Designing a minibinder against an anti-sigma factor

The binder covers a surface of a Pseudomonadota anti-sigma factor where strands carrying aromatic and other nonpolar side chains meet loops bearing polar and charged ones. It is 89 residues long and meets this surface with its second and third helices. All structures and binding effects here are inferred by computation, not observed in experiments.

Target sequence: MFVNADFTRRAVVATDQYEWVDSPQSGVERILLDRLGGEKARATSIVRYAPASCFPRHQHPGGEEILVLAGEFFADGQRYIRGSWIRLPAGEYPDIVAAENGATVYLNTGHLAGVVAGVAPW

Starting binder: DEEEDFEEYLEGNEEYSPEFKQYARQQRGRFRRMMRFVKKVAAMIIRERPGMSPEEEKRLRKRYKKNALKNFFSFLRQEFKEKVEEEKQ

Computed backbone of the complex, before any changes:
Amino acid sequence: MFVNADFTRRAVVATDQYEWVDSPQSGVERILLDRLGGEKARATSIVRYAPASCFPRHQHPGGEEILVLAGEFFADGQRYIRGSWIRLPAGEYPDIVAAENGATVYLNTGHLAGVVAGVAPW
Amino acid sequence: DEEEDFEEYLEGNEEYSPEFKQYARQQRGRFRRMMRFVKKVAAMIIRERPGMSPEEEKRLRKRYKKNALKNFFSFLRQEFKEKVEEEKQ
């Protein structure tokens, strides 16, 4: 599935164009902003987690960056609220719990595949 | 008893294939870890709300447990589907 996949062109999704779709994962809805293939391909989305929902530890080879837009969630013993930005590198993702009011995030996935730590020293 | 809840949920859903049930049982360690975290979060929320009655605490803990079971199996179904699809390619 390809959504706004031509990165040489400007793309706009205004709030009156939002189309919430259910994720395969229960308790998750998303607005696709761009997608370059299947579920594991690079994608940008707005994701809404249902109140009191939970997501288990799992492997994600493409990594993920999260900006919290509303609500809050917990991961690795930390609470993340509006304005929090989190990078989860390619590898194992922690268990996540969305709090009583759920959480809405801006999510970039799959863009960290093959990225290695560090810069060659001089 | 987290193991009883896991098995009751797994066996109570007749649409799950034998292959998926085997996959899910291999994931019990992940479930135990997630449930420990879920219980910790629920306890933190309860501590932050002074004056919560015992009944309210019980309902909150039950809701997080119910959601955890539902979400865990939903997540595993998607993982298993993707694994099977990849093996066909």

Each variant is made from the reference, the best design so far, and compared with it. Swaps are in the binder, and target residues are identified as such.

1. Problem: Val41, in helix 2, packs against target Phe74 and Val97. Would the binder be predicted to bind better or worse after V41K? Solution: Worse. Lysine keeps Phe74 but loses Val97, and its charge probably suits this nonpolar patch poorly.

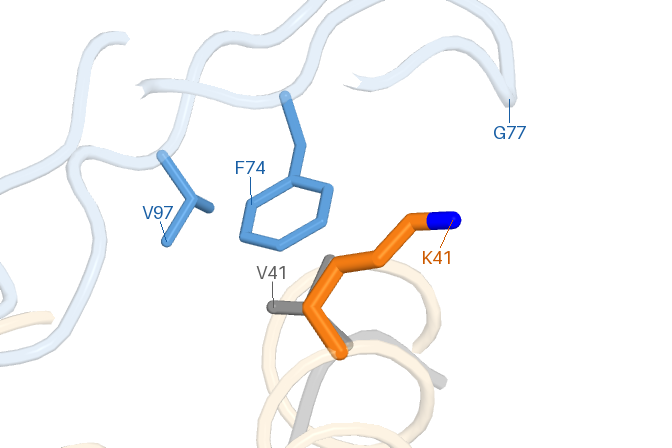
V41K near target Phe74, Gly77 and Val97, with the old side chain gray, the new one orange and target residues blue. Each close-up shows one of several predicted models, with close polar atoms joined by dashes; only those that persist from model to model count as bonds in the text.

2. Problem: Asn67, in helix 3, touches target Ala52 and hydrogen-bonds to its backbone. Quick check on N67W: predicted gain, loss or wash? Solution: Loss. Tryptophan reaches target Gly27, Ala50 and Ser53 and bonds to the Pro51 backbone instead. The wider contact apparently cannot replace asparagine's bond to Ala52.

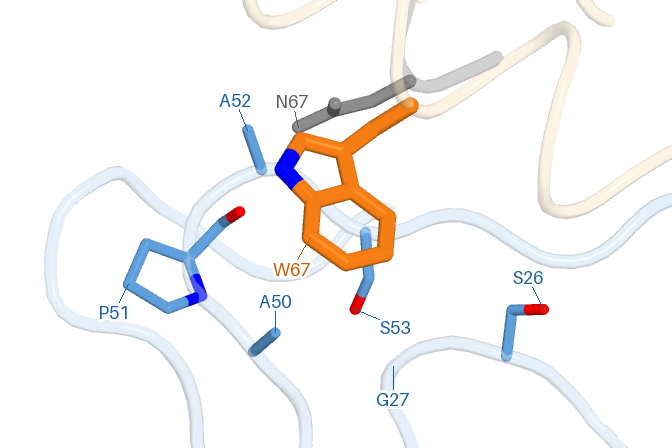
N67W beside target Gly27, Ala50, Pro51, Ala52 and Ser53.

3. Problem: Glu79, in helix 3, only grazes target His58. How does predicted affinity change with E79A? Solution: It holds about steady, and the reference stays. Alanine makes no lasting contact, suggesting that glutamate contributed little.

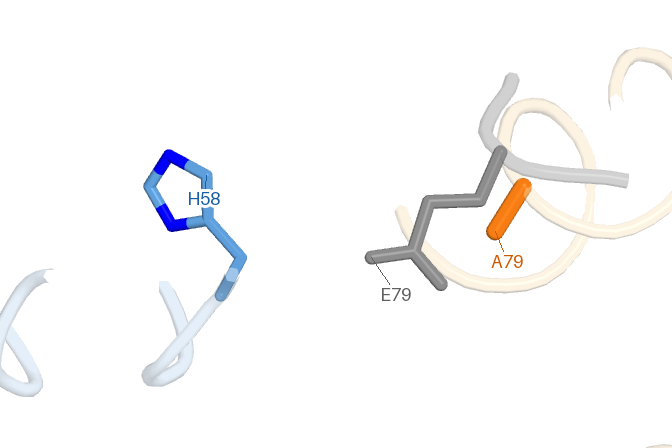
E79A near target His58.

4. Problem: Val41 rests on target Phe74 and Val97, while Glu48, also in helix 2, forms a salt bridge with target Arg79. If the budget covers only predicted improvements, does V41L/E48Y qualify? Solution: It doesn't; predicted binding drops sharply. Leucine keeps valine's partners, tyrosine finds none, and binder Phe37 loses target Ala75. The larger side chains may disturb the helix's fit, but neither is tested alone.

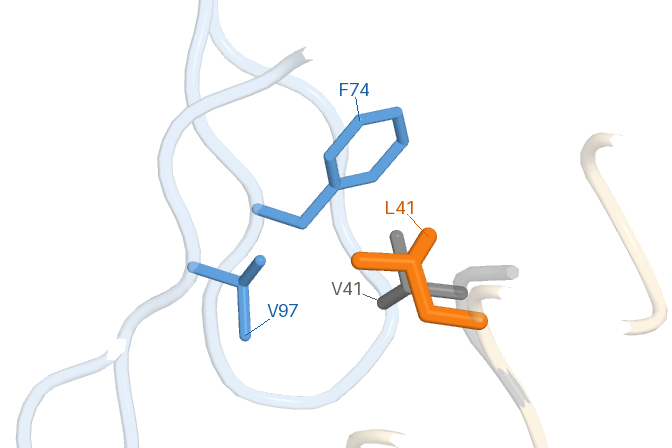
V41L against target Phe74 and Val97.

5. Problem: In helix 3, Arg63 pairs with target Glu100, and Phe75 lies against target Gln25, Pro56 and His58. Should modelled binding be better or worse after R63G/F75Y? Solution: Worse. Glycine gives up the salt bridge, while tyrosine keeps the packing but loses a backbone hydrogen bond to Gln25. Glycine may also loosen the helix, though either swap could be responsible.

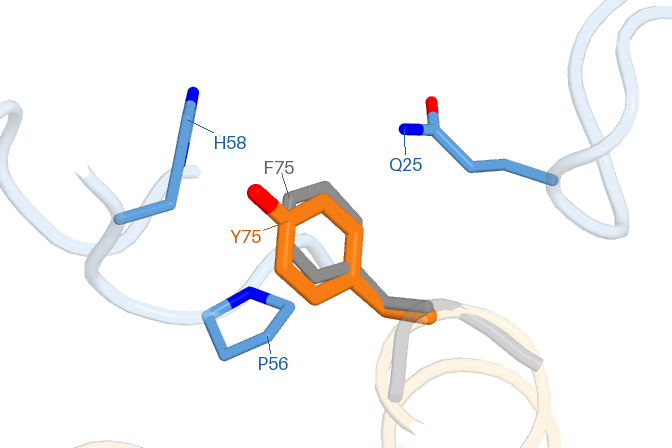
F75Y with target Gln25, Pro56 and His58.

6. Problem: Asn67 hydrogen-bonds to the backbone of target Ala52. Is N67L a predicted gain, loss or wash? Solution: Loss. Leucine still touches Ala52, but its side chain cannot hydrogen-bond. As with tryptophan, the missing bond is a likely cause.

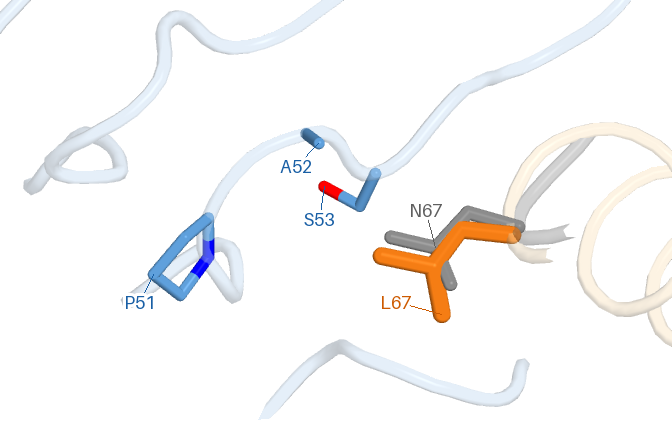
N67L beside target Pro51, Ala52 and Ser53.

7. Problem: The ring of Phe75 contacts target Gln25, Pro56 and His58. What happens to predicted affinity with F75I? Solution: It falls. Isoleucine trades His58 for target Phe55, and binder Asn71 and Gln78 lose contacts with target Ser26 and Pro24, respectively. A branched side chain probably fills this space less well than a flat ring.

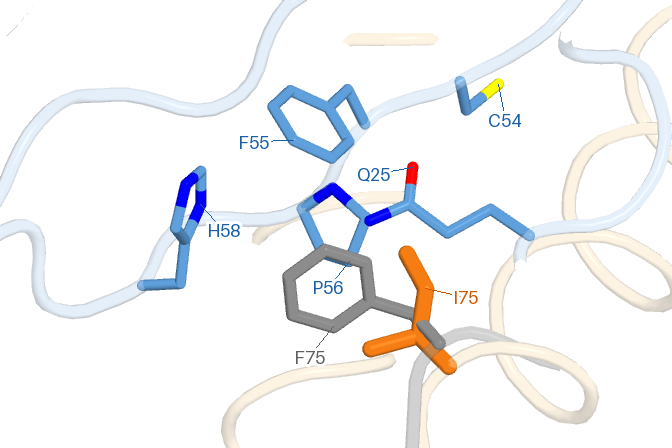
F75I among target Gln25, Phe55, Pro56 and His58.

8. Problem: Glu48 makes a salt bridge to target Arg79. Does E48D qualify as a predicted improvement? Solution: It doesn't; computed binding is about flat, so the reference stands. The shorter aspartate loses the bridge, which therefore seems dispensable.

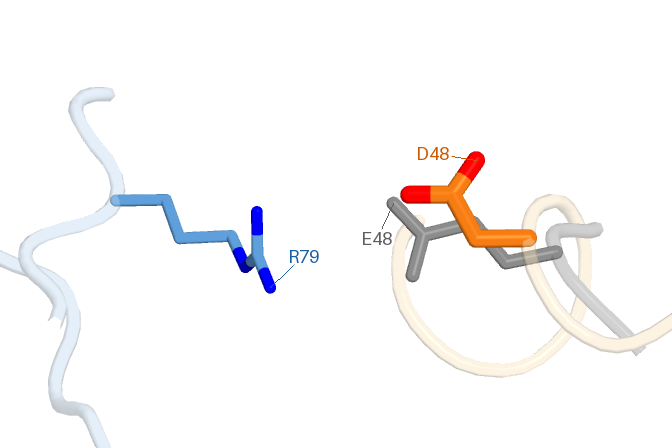
E48D near target Arg79.

9. Problem: Met34, in helix 2, packs against target Pro56 and Asp95, and Phe75 against target Gln25, Pro56 and His58. Is binding expected to be better or worse after M34L/F75P? Solution: Worse. Leucine keeps methionine's partners, but proline makes no steady contact, and binder Asn71 and Ser74 lose their bonds to the target Ser26 backbone. Proline distorts helices, making it the likelier, though unproven, cause.

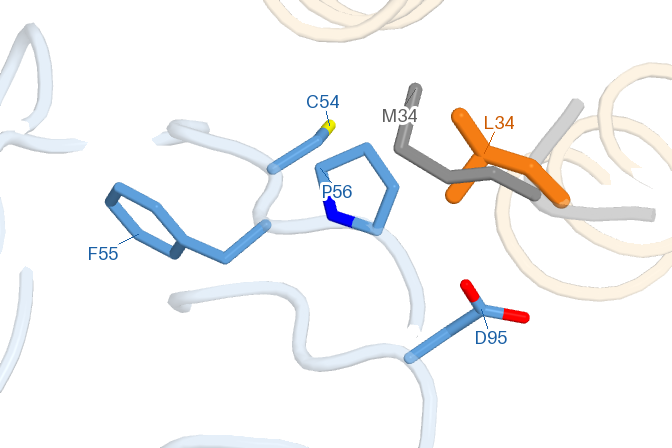
M34L with target Cys54, Phe55, Pro56 and Asp95.

10. Problem: Met44, in helix 2, leans on target Phe74. For M44R, is the prediction a gain, loss or wash? Solution: Gain, and this variant becomes the reference. Arginine's long side chain still packs against Phe74, but its charge sits near the similarly positive target Arg79. The contacts do not explain the improvement.

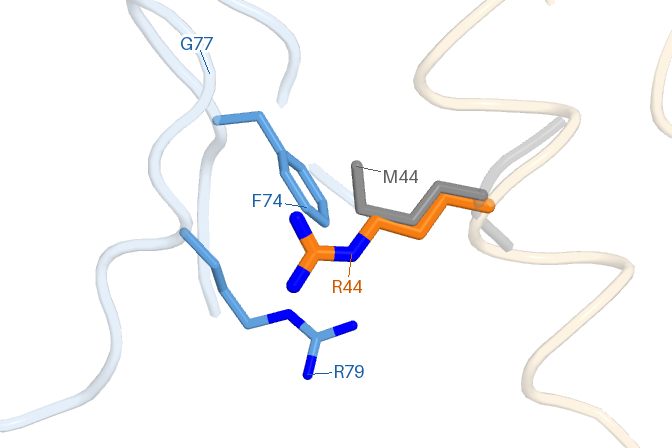
M44R near target Phe74, Gly77 and Arg79.

11. Problem: In helix 2, Arg33 lies against the like-charged target Arg57, and Val38 touches target Cys54. How does predicted affinity respond to R33H/V38A? Solution: It rises greatly, and both swaps join M44R in the reference. Histidine keeps the Arg57 contact and hydrogen-bonds to target Asp95, while alanine only brushes target Cys54 and Val97. Binder Met34 now reaches target Phe55, and binder Tyr64 bonds to the target Ala98 backbone. Less repulsion and a closer fit could both help, but the swaps cannot be credited separately.

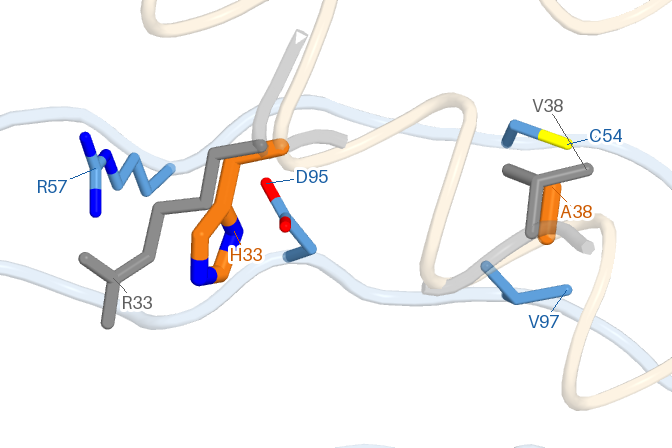
R33H/V38A with target Cys54, Arg57, Asp95 and Val97.

12. Problem: Arg63 now rests against target Ala52. On a budget reserved for predicted gains, does R63Y qualify? Solution: It doesn't; modelled binding falls steeply. Tyrosine adds contact with target Pro51, but binder Asn67 loses its bond to the Ala52 backbone. The rigid ring may crowd this loop.

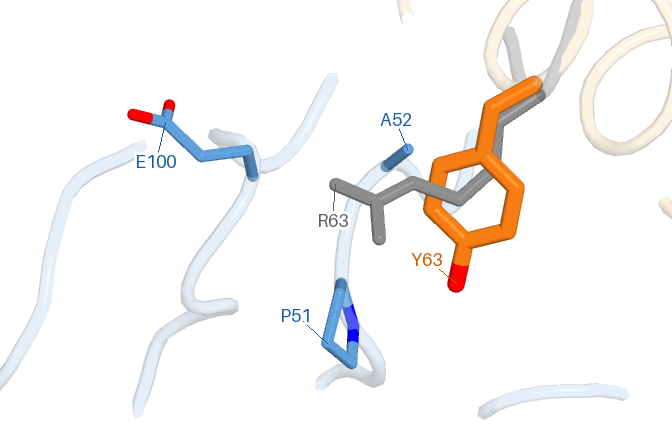
R63Y near target Pro51, Ala52 and Glu100.

13. Problem: Binder Ser74, in helix 3, touches target Ser26 and hydrogen-bonds to its backbone. Would predicted binding be better or worse after S74V? Solution: Much worse. Valine packs against target Gln25 and Ser26 but has no hydroxyl to make the bond, and binder Asn71 also loses its bond to Ser26. This loop seems to need polar partners.

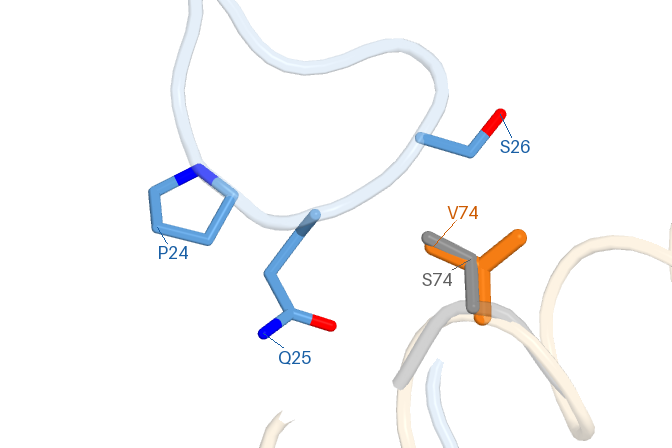
S74V beside target Pro24, Gln25 and Ser26.

14. Problem: Arg30, in helix 2, packs against target Arg57 and bonds to its backbone, while Leu60, in helix 3, skims target Glu100. Is R30E/L60I a computed gain, loss or wash? Solution: Loss. Glutamate replaces the backbone bond with a salt bridge to Arg57, and isoleucine remains marginal. The backbone bond may be worth more than the charge pair, though L60I could contribute.

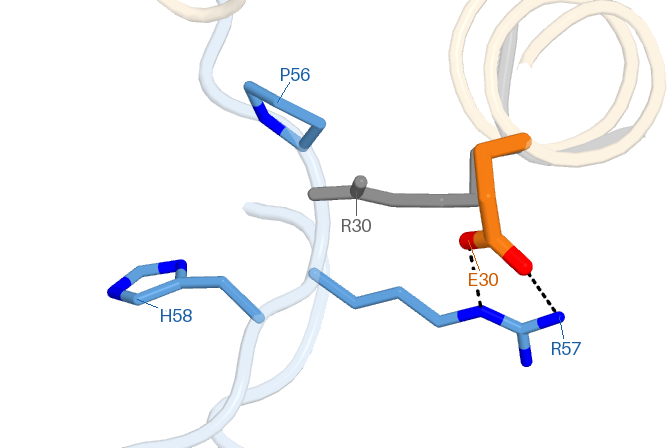
R30E with target Pro56, Arg57 and His58.

15. Problem: Ile45, in helix 2, contacts target Phe74 and Glu100, and Arg63 contacts target Ala52. Where does predicted affinity go with I45L/R63Q? Solution: It stays about level, and neither swap is kept. Leucine retains both partners and adds target Ala99, while glutamine keeps Ala52. Unlike tyrosine, flexible glutamine may fit there much as arginine does.

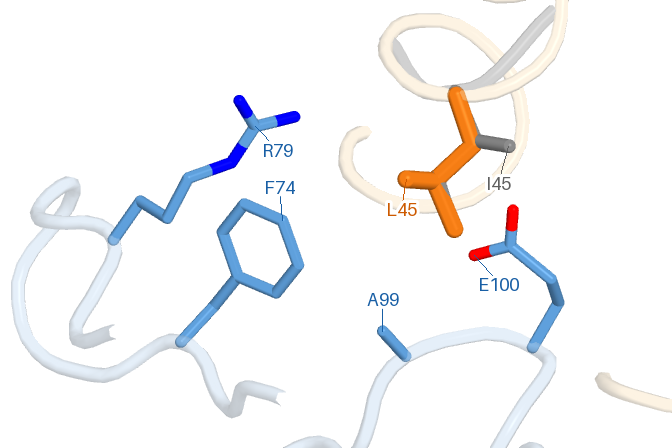
I45L among target Phe74, Arg79, Ala99 and Glu100.

16. Problem: Arg49, in the loop after helix 2, forms a salt bridge with target Glu100. Does R49K earn a place among predicted improvements? Solution: It doesn't; expected binding is essentially flat. Lysine stays positive but hardly reaches Glu100, suggesting that this bridge matters little.

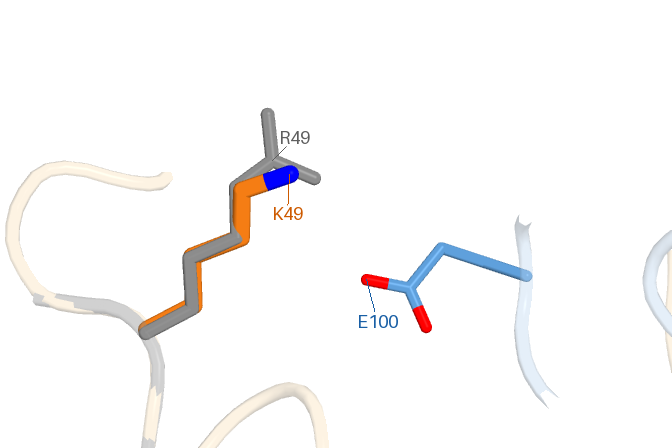
R49K near target Glu100.

17. Problem: Arg49 pairs with target Glu100, and Phe75 sits against target Gln25, Pro56 and His58. Is binding predicted to be better or worse after R49T/F75Q? Solution: Far worse. Threonine has no steady partner, and glutamine bonds to Gln25 and touches Pro56 but loses His58. Given the R49K and F75I results, losing the ring is the likelier cause, although this variant does not isolate it.

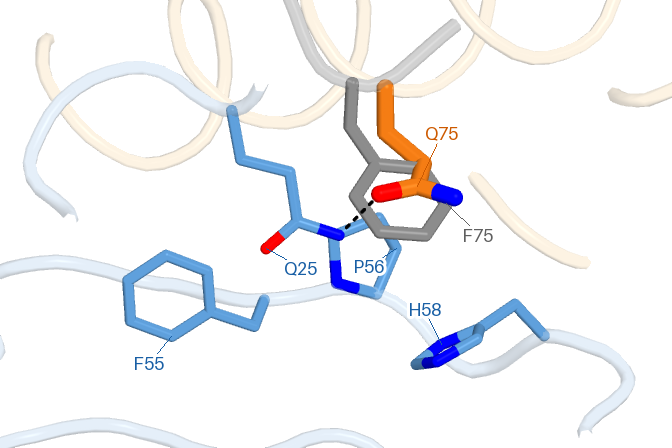
F75Q with target Gln25, Phe55, Pro56 and His58.

The best design overall carries R33H/V38A/M44R. It is predicted to bind far better than the start, with a confidently modelled interface.

Final binder: DEEEDFEEYLEGNEEYSPEFKQYARQQRGRFRHMMRFAKKVAARIIRERPGMSPEEEKRLRKRYKKNALKNFFSFLRQEFKEKVEEEKQ

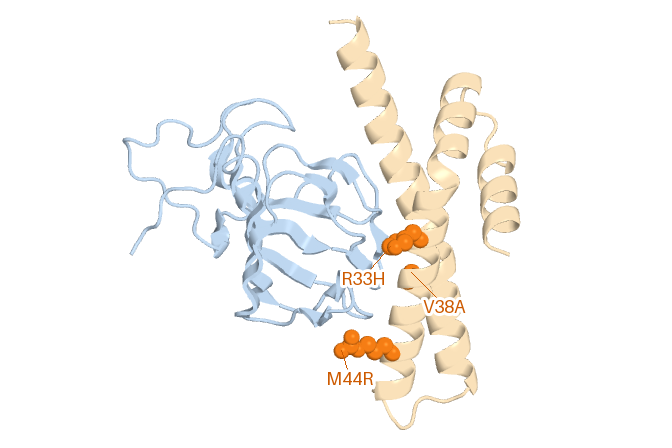
The final complex, with the target pale blue, the binder pale orange and side chains that differ from the start as orange spheres.

For this target, the predictions favor a nonpolar center with well-placed hydrogen bonds around it. On helix 2, Phe37 and Val41 cover target Phe74 and Val97, Met34 covers target Pro56, and arginine is preferred to methionine at 44. Histidine at 33, facing target Arg57 and Asp95, is favored together with a small alanine at 38. Arg30 keeps its bond to the target Arg57 backbone.

On helix 3, the predictions favor compact polar side chains, Asn67 for the target Ala52 backbone and Ser74 for target Ser26, with Asn71 bonding between them. Phenylalanine is preferred at 75, against target Gln25, Pro56 and His58, since every variant replacing it is predicted to bind worse.

The models argue against lysine at 41, tyrosine at 63, and hydrophobic replacements at 67 or 74. The salt bridges from binder positions 48 and 49 appear expendable, and extra contacts alone do not ensure better predicted binding.